# Antibody Fv swaps against a Rhizobium thioesterase

The target is a thioesterase from an unclassified Rhizobium: MGHMNVQYYVAAFDQAMWHLVHALGYRTEWQKERGEGWADVQHNVSFSKELAVGSLFYVESAVSNIGGKSLTSFHRLYNINGELSASNEIKSVYFDLVERKGLVLPDEIRLNAEKHLEHKKLPGN

The starting Fv, with each chain numbered sequentially: VH: EVQLQQSGPELEKPGASVKISCKASGYSSDLAFFNWVKQSNGKSLEWIGNIFPDDDFDSYNQKFKGRATLTVDKSSSTAYMQLKSLTSEDSAVYYCARDYEGEDDLAYWGQGTTLTVSS VL: DIQMTQSPASLSASVGETVTITCRASKNILYFLAWYQQKQGKSPQLLVYNANSLAEGVPSRFSGSGSGTQFSLKINSLQPEDFGSYYCQHVVQPPYTFGGGTKLEIK

All structures and binding effects here are calculated, and none has been measured.

## VH CDR1 and CDR2

The first mutant is VH L31Y, at a leucine lying against the target's Ala39, Val41, Val93 and Phe95. It comes out far behind in the prediction, with no reliable binding pose. Tyrosine may be too bulky for this hydrophobic patch.

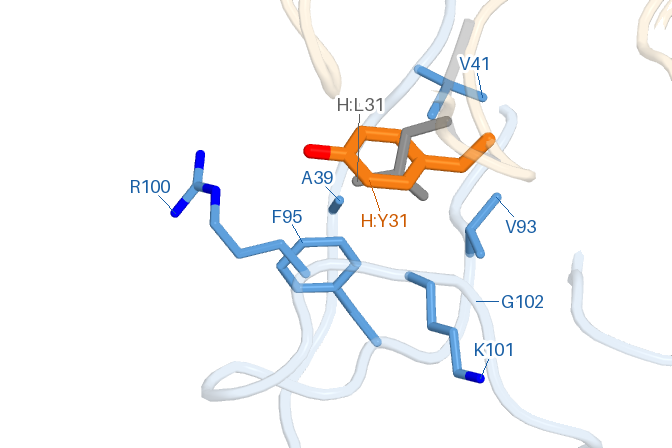
VH L31Y near Val41, Val93 and Phe95, with the old side chain gray, the new one orange and target residues blue. Each close-up shows one of several predicted models, with close polar atoms joined by dashes; a bond that most other predictions lack is treated as absent in the text.

VH Y27F/D55S changes a tyrosine with no lasting target contact and an aspartate that hydrogen-bonds to the target's Ser70 and Gly68 backbone. The modelled interaction gets much weaker, and the placement becomes uncertain. Losing those bonds is a plausible cause, though Y27F could contribute.

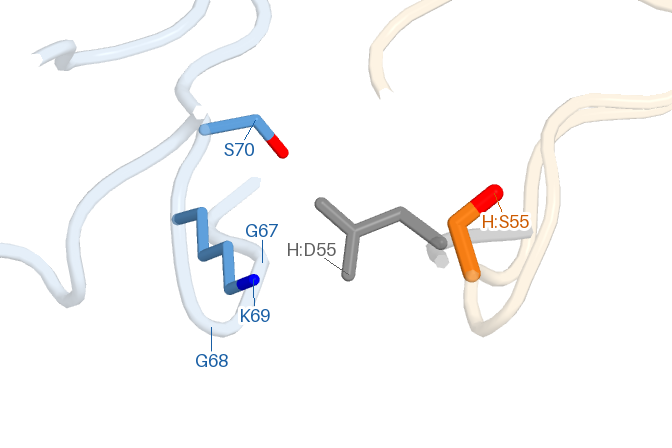
VH D55S beside target Gly67 to Ser70, with the mutant superimposed on the earlier pose.

VH S29N replaces a serine that just grazes target Arg100. The swap is predicted to be tolerated, and the baseline stays. Asparagine contacts Arg100 more fully, but VH Asp30 loses its hydrogen bond to the target's Gly102 backbone, perhaps cancelling the gain.

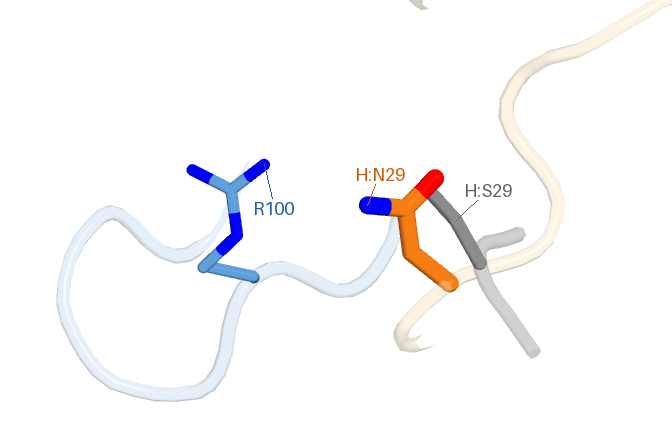
VH S29N beside target Arg100.

## VL CDR1

VL F32N removes a ring that only brushes target Val45. This is computed to be strongly unfavorable, leaving no dependable pose. So slight a contact hardly explains that; the ring may support the surrounding binder loops.

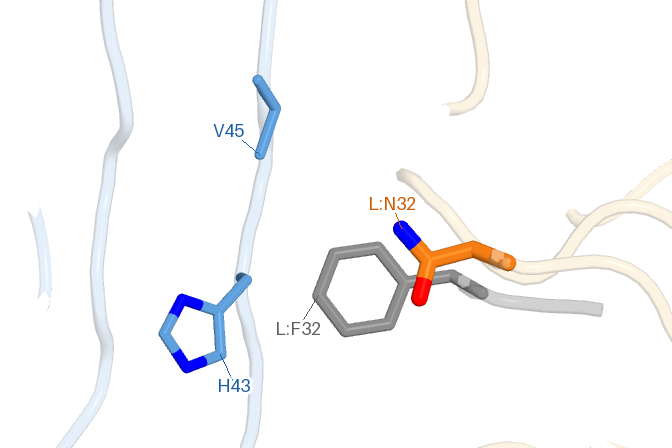
VL F32N near target His43 and Val45.

## The VH loops facing Lys69

In VH D54S, the outgoing aspartate rests against target Lys69 and forms a salt bridge with it. The mutant ranks far worse and cannot be placed with confidence. Serine is shorter and neutral, so the carboxylate probably helps anchor this loop.

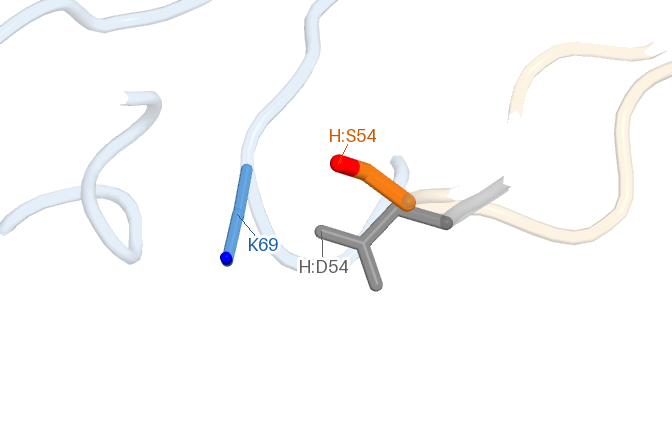
VH D54S beside target Lys69.

Next is VH D30S/L31I. Asp30 touches target Lys101 and hydrogen-bonds to the target's Gly102 backbone, while Leu31 occupies the hydrophobic patch. The pair is predicted to be severely damaging, and no convincing pose emerges. Either the lost aspartate or isoleucine's different shape could be responsible.

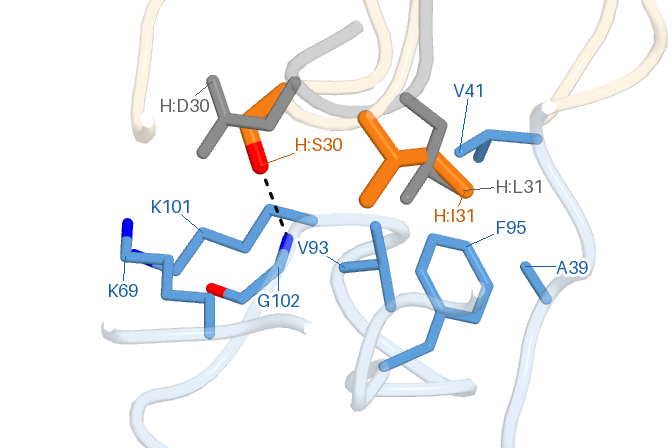
VH D30S/L31I near target Lys69, Val93, Lys101 and Gly102.

## VL CDR3 and the loops around the target strand

VL P94L replaces a proline in marginal contact with target Asn44. It comes out ahead in the prediction and becomes the baseline. Leucine lies against the target's Gln42 and Asn44, and its backbone hydrogen-bonds to Asn44. Proline lacks a backbone NH, so freeing that group may help alongside the larger contact surface, even though VL Tyr96 loses its bond to Gln42.

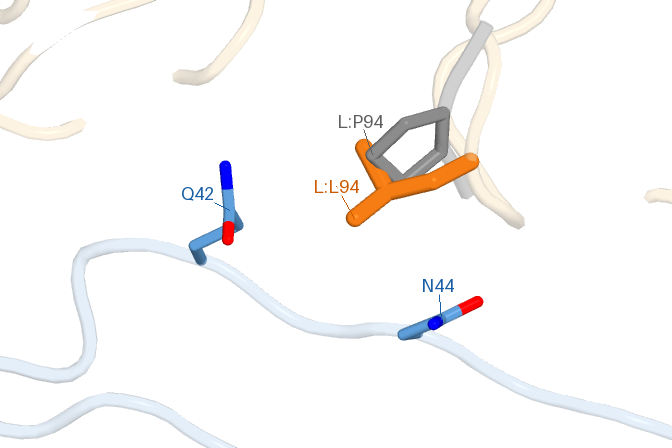
VL P94L beside target Gln42 and Asn44.

VH F33H comes with VL L30A. The phenylalanine contacts target Val41 and Gln42, and the leucine contacts target Val6 and Phe47. Here the modelled interaction gets weaker. Histidine keeps only Val41 and alanine only Val6, suggesting a cost from reduced hydrophobic coverage at one or both sites.

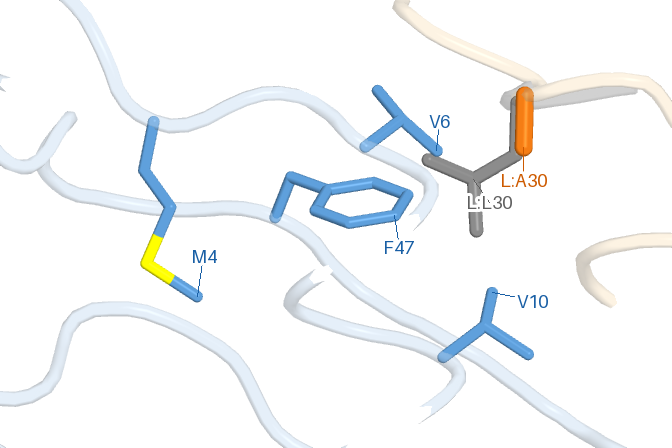
VL L30A near target Val6, Val10 and Phe47.

Another mutant combines VH N50Y, at an asparagine skimming target Gln42, with VL L94R, at the leucine covering Gln42 and Asn44. It ranks worse. Tyrosine now meets Gln42, while arginine keeps the Asn44 contacts and exchanges Gln42 for a salt bridge with target Glu89. VH Asp55 gains a salt bridge to target Lys91 but loses its bonds to the Gly68 and Lys69 backbone, a shift that may outweigh the new charge pairs.

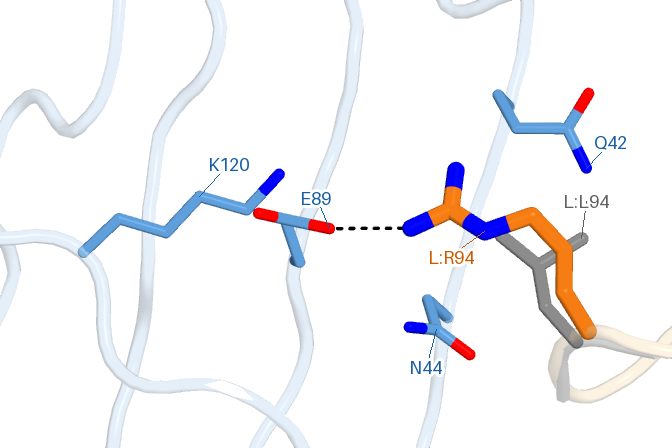
VL L94R near target Gln42, Asn44 and Glu89.

VH F33Y with VL N28D alters the ring on target Val41 and Gln42 and the asparagine against target Phe47. The combination is computed to be unfavorable. Both new residues keep the same partners, so the contacts offer no explanation. Partly burying the added hydroxyl or charge could be costly.

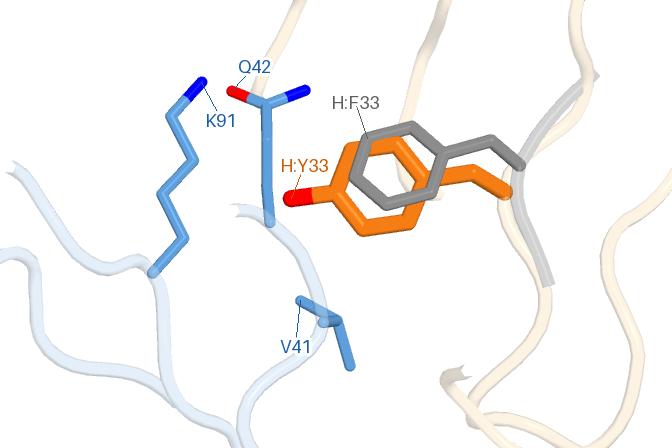
VH F33Y near target Val41, Gln42 and Lys91.

## VH CDR2 and CDR3

In VH D55N/E101R, the outgoing Asp55 hydrogen-bonds to the target backbone from Gly68 to Ser70 and to the Ser70 side chain, and Glu101 forms a salt bridge with target Arg100. The mutant falls far behind in the prediction, without a trustworthy pose. Asparagine is a weaker hydrogen-bond acceptor and the new arginine would face a like charge, so either swap could hurt.

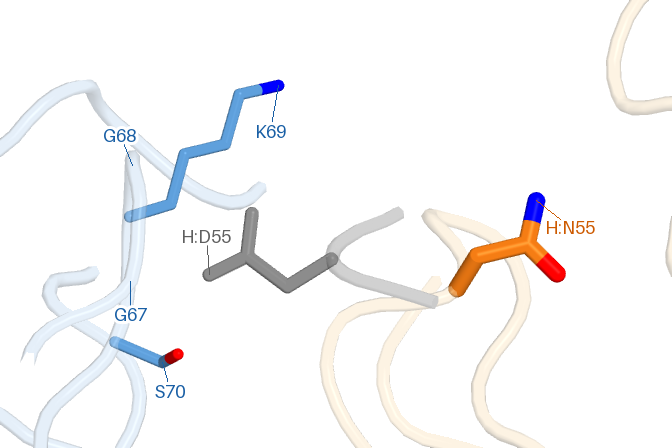
VH D55N beside target Gly67 to Ser70, with the mutant overlaid on the earlier pose.

VH G102Y adds a ring where glycine lightly touches target Asp40 and Val41. The predicted interaction is essentially unchanged, so the swap is not kept. Tyrosine reaches target Ala39; there is apparently room here but little to gain.

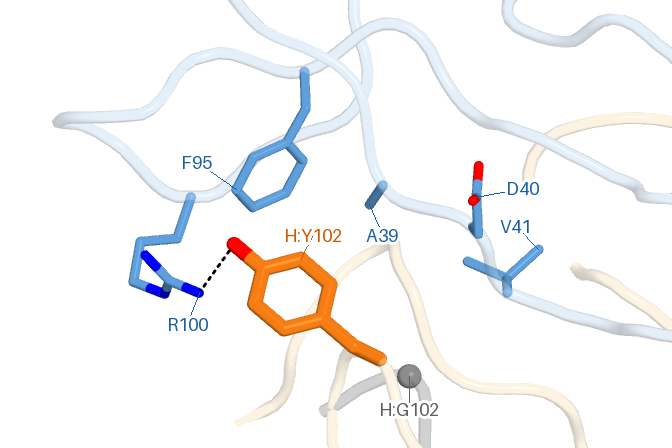
VH G102Y near target Ala39, Asp40 and Val41.

VH F57E/D104A replaces a ring resting on target Lys91 and an aspartate hydrogen-bonded to target His43. The pair is predicted to be advantageous and is carried forward. Glutamate forms a salt bridge with Lys91 and a hydrogen bond to target Thr72, while alanine only grazes Val41. VH Asp30 also moves from the target's Lys101 and Gly102 to a salt bridge with Lys69. Better charge matching is a reasonable explanation, but neither swap is tested alone.

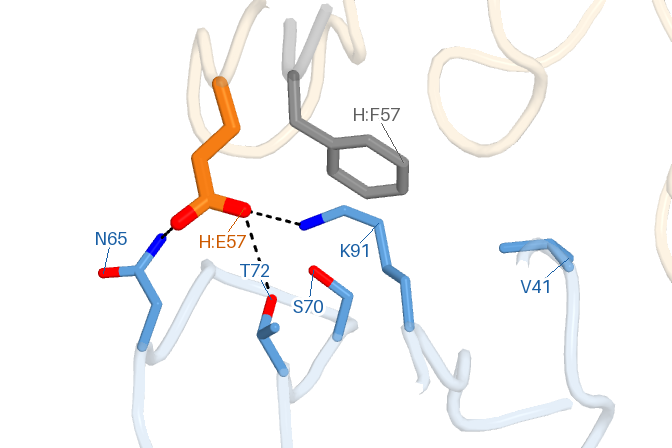
VH F57E near target Thr72 and Lys91.

VH D99L swaps out an aspartate at the very edge of target Val41. The modelled interaction gets stronger, making this the baseline. Leucine has no persistent target contact, so the effect is probably indirect, perhaps from removing a partly buried charge. Contacts shift elsewhere: VH Leu31 meets target Lys101 and VL Gln93 meets Asn44, while the hydrogen bonds from VH Asn50 to Gln42 and VL Tyr96 to His43 disappear.

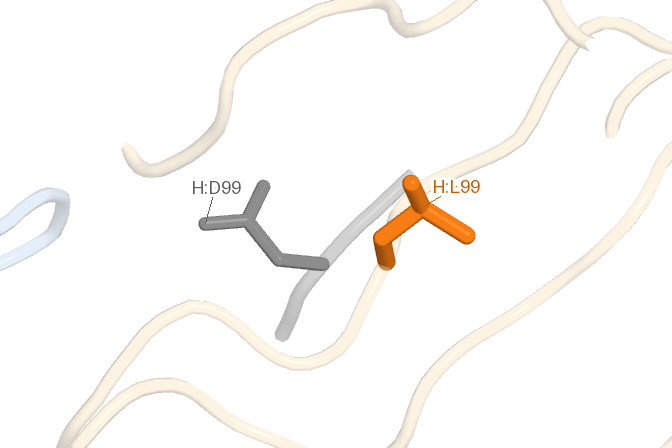
VH D99L, with the previous binder superimposed on the new pose and no target residue close enough to draw.

VH D58T changes an aspartate that makes no regular contact with the target. It ranks about level with the baseline and is left out. Threonine also stays clear of the target, which fits a neutral result, although VH Glu103 picks up a contact with target Asp40.

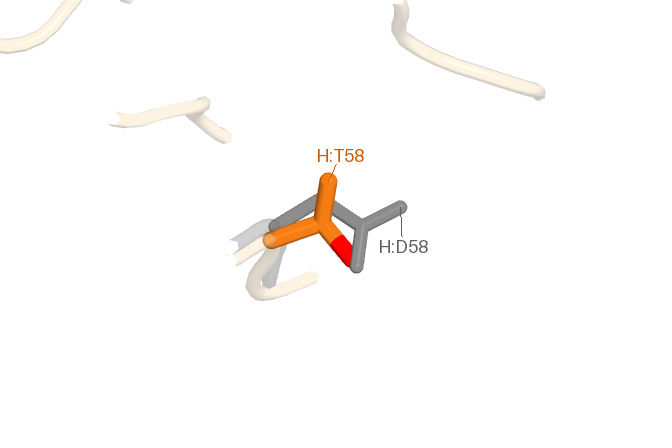
VH D58T, with no target residue near enough to show.

## VH CDR1

VH L31V shortens the leucine, which in the current baseline touches target Lys101 rather than its original patch. The swap is computed to be favorable and is kept. Valine nestles against the target's Lys69, Val93 and Gly102. A compact side chain may fit best here, consistent with the losses for tyrosine and isoleucine, though those come from the starting design and isoleucine is paired with D30S.

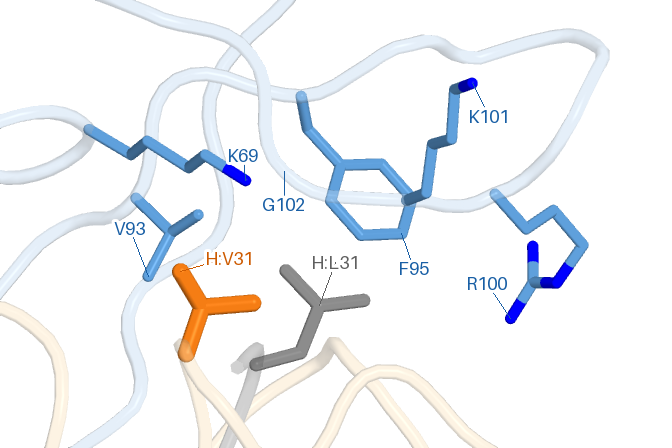
VH L31V near target Lys69, Val93, Lys101 and Gly102.

## The whole interface

The best design carries VH L31V/F57E/D99L/D104A and VL P94L. It ranks far better than the start, with a confidently predicted interface.

Its sequence: VH: EVQLQQSGPELEKPGASVKISCKASGYSSDVAFFNWVKQSNGKSLEWIGNIFPDDDEDSYNQKFKGRATLTVDKSSSTAYMQLKSLTSEDSAVYYCARLYEGEADLAYWGQGTTLTVSS VL: DIQMTQSPASLSASVGETVTITCRASKNILYFLAWYQQKQGKSPQLLVYNANSLAEGVPSRFSGSGSGTQFSLKINSLQPEDFGSYYCQHVVQLPYTFGGGTKLEIK

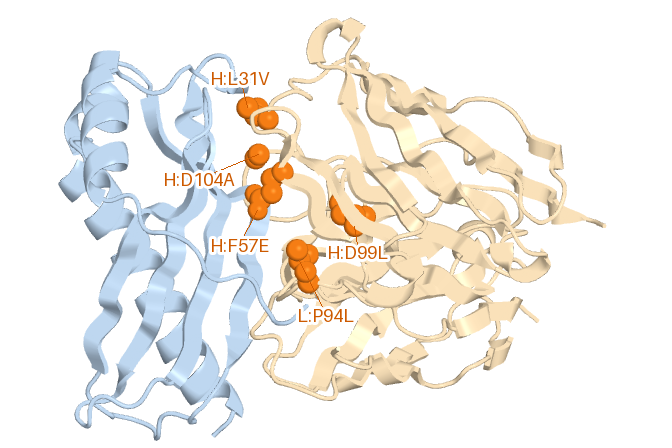
The final complex, with the target pale blue, the binder pale orange and side chains that differ from the start as orange spheres.

The predictions favor acidic VH residues facing the target's basic ones: Asp30 with Lys69, Asp55 and Glu57 with Lys91, and Asp105 with Arg100. VH Asp54 ends up hydrogen-bonding to the target's Gly68 to Ser70 stretch. VH Glu57 also sits near target Glu89, a possible repulsion.

In the center, they favor VH Phe33 and Phe52 over target Val41 and Lys91, a small hydrophobic residue at VH 31, and leucine over aspartate at VH 99. VL Val92, Gln93 and Leu94 hold the target strand from Gln42 to Val45 through packing and hydrogen bonds that involve the backbone. VL Leu30 covers target Val6, Tyr9, Val10 and Phe47, and VL Phe32 appears to need its ring.

The predictions argue against bulk at VH 31, proline at VL 94 and removing the VH Asp54 carboxylate. From paired swaps only, they also caution against neutralizing VH Asp55, making VH Phe33 more polar, shrinking VL Leu30 or pointing positive charge at target Arg100.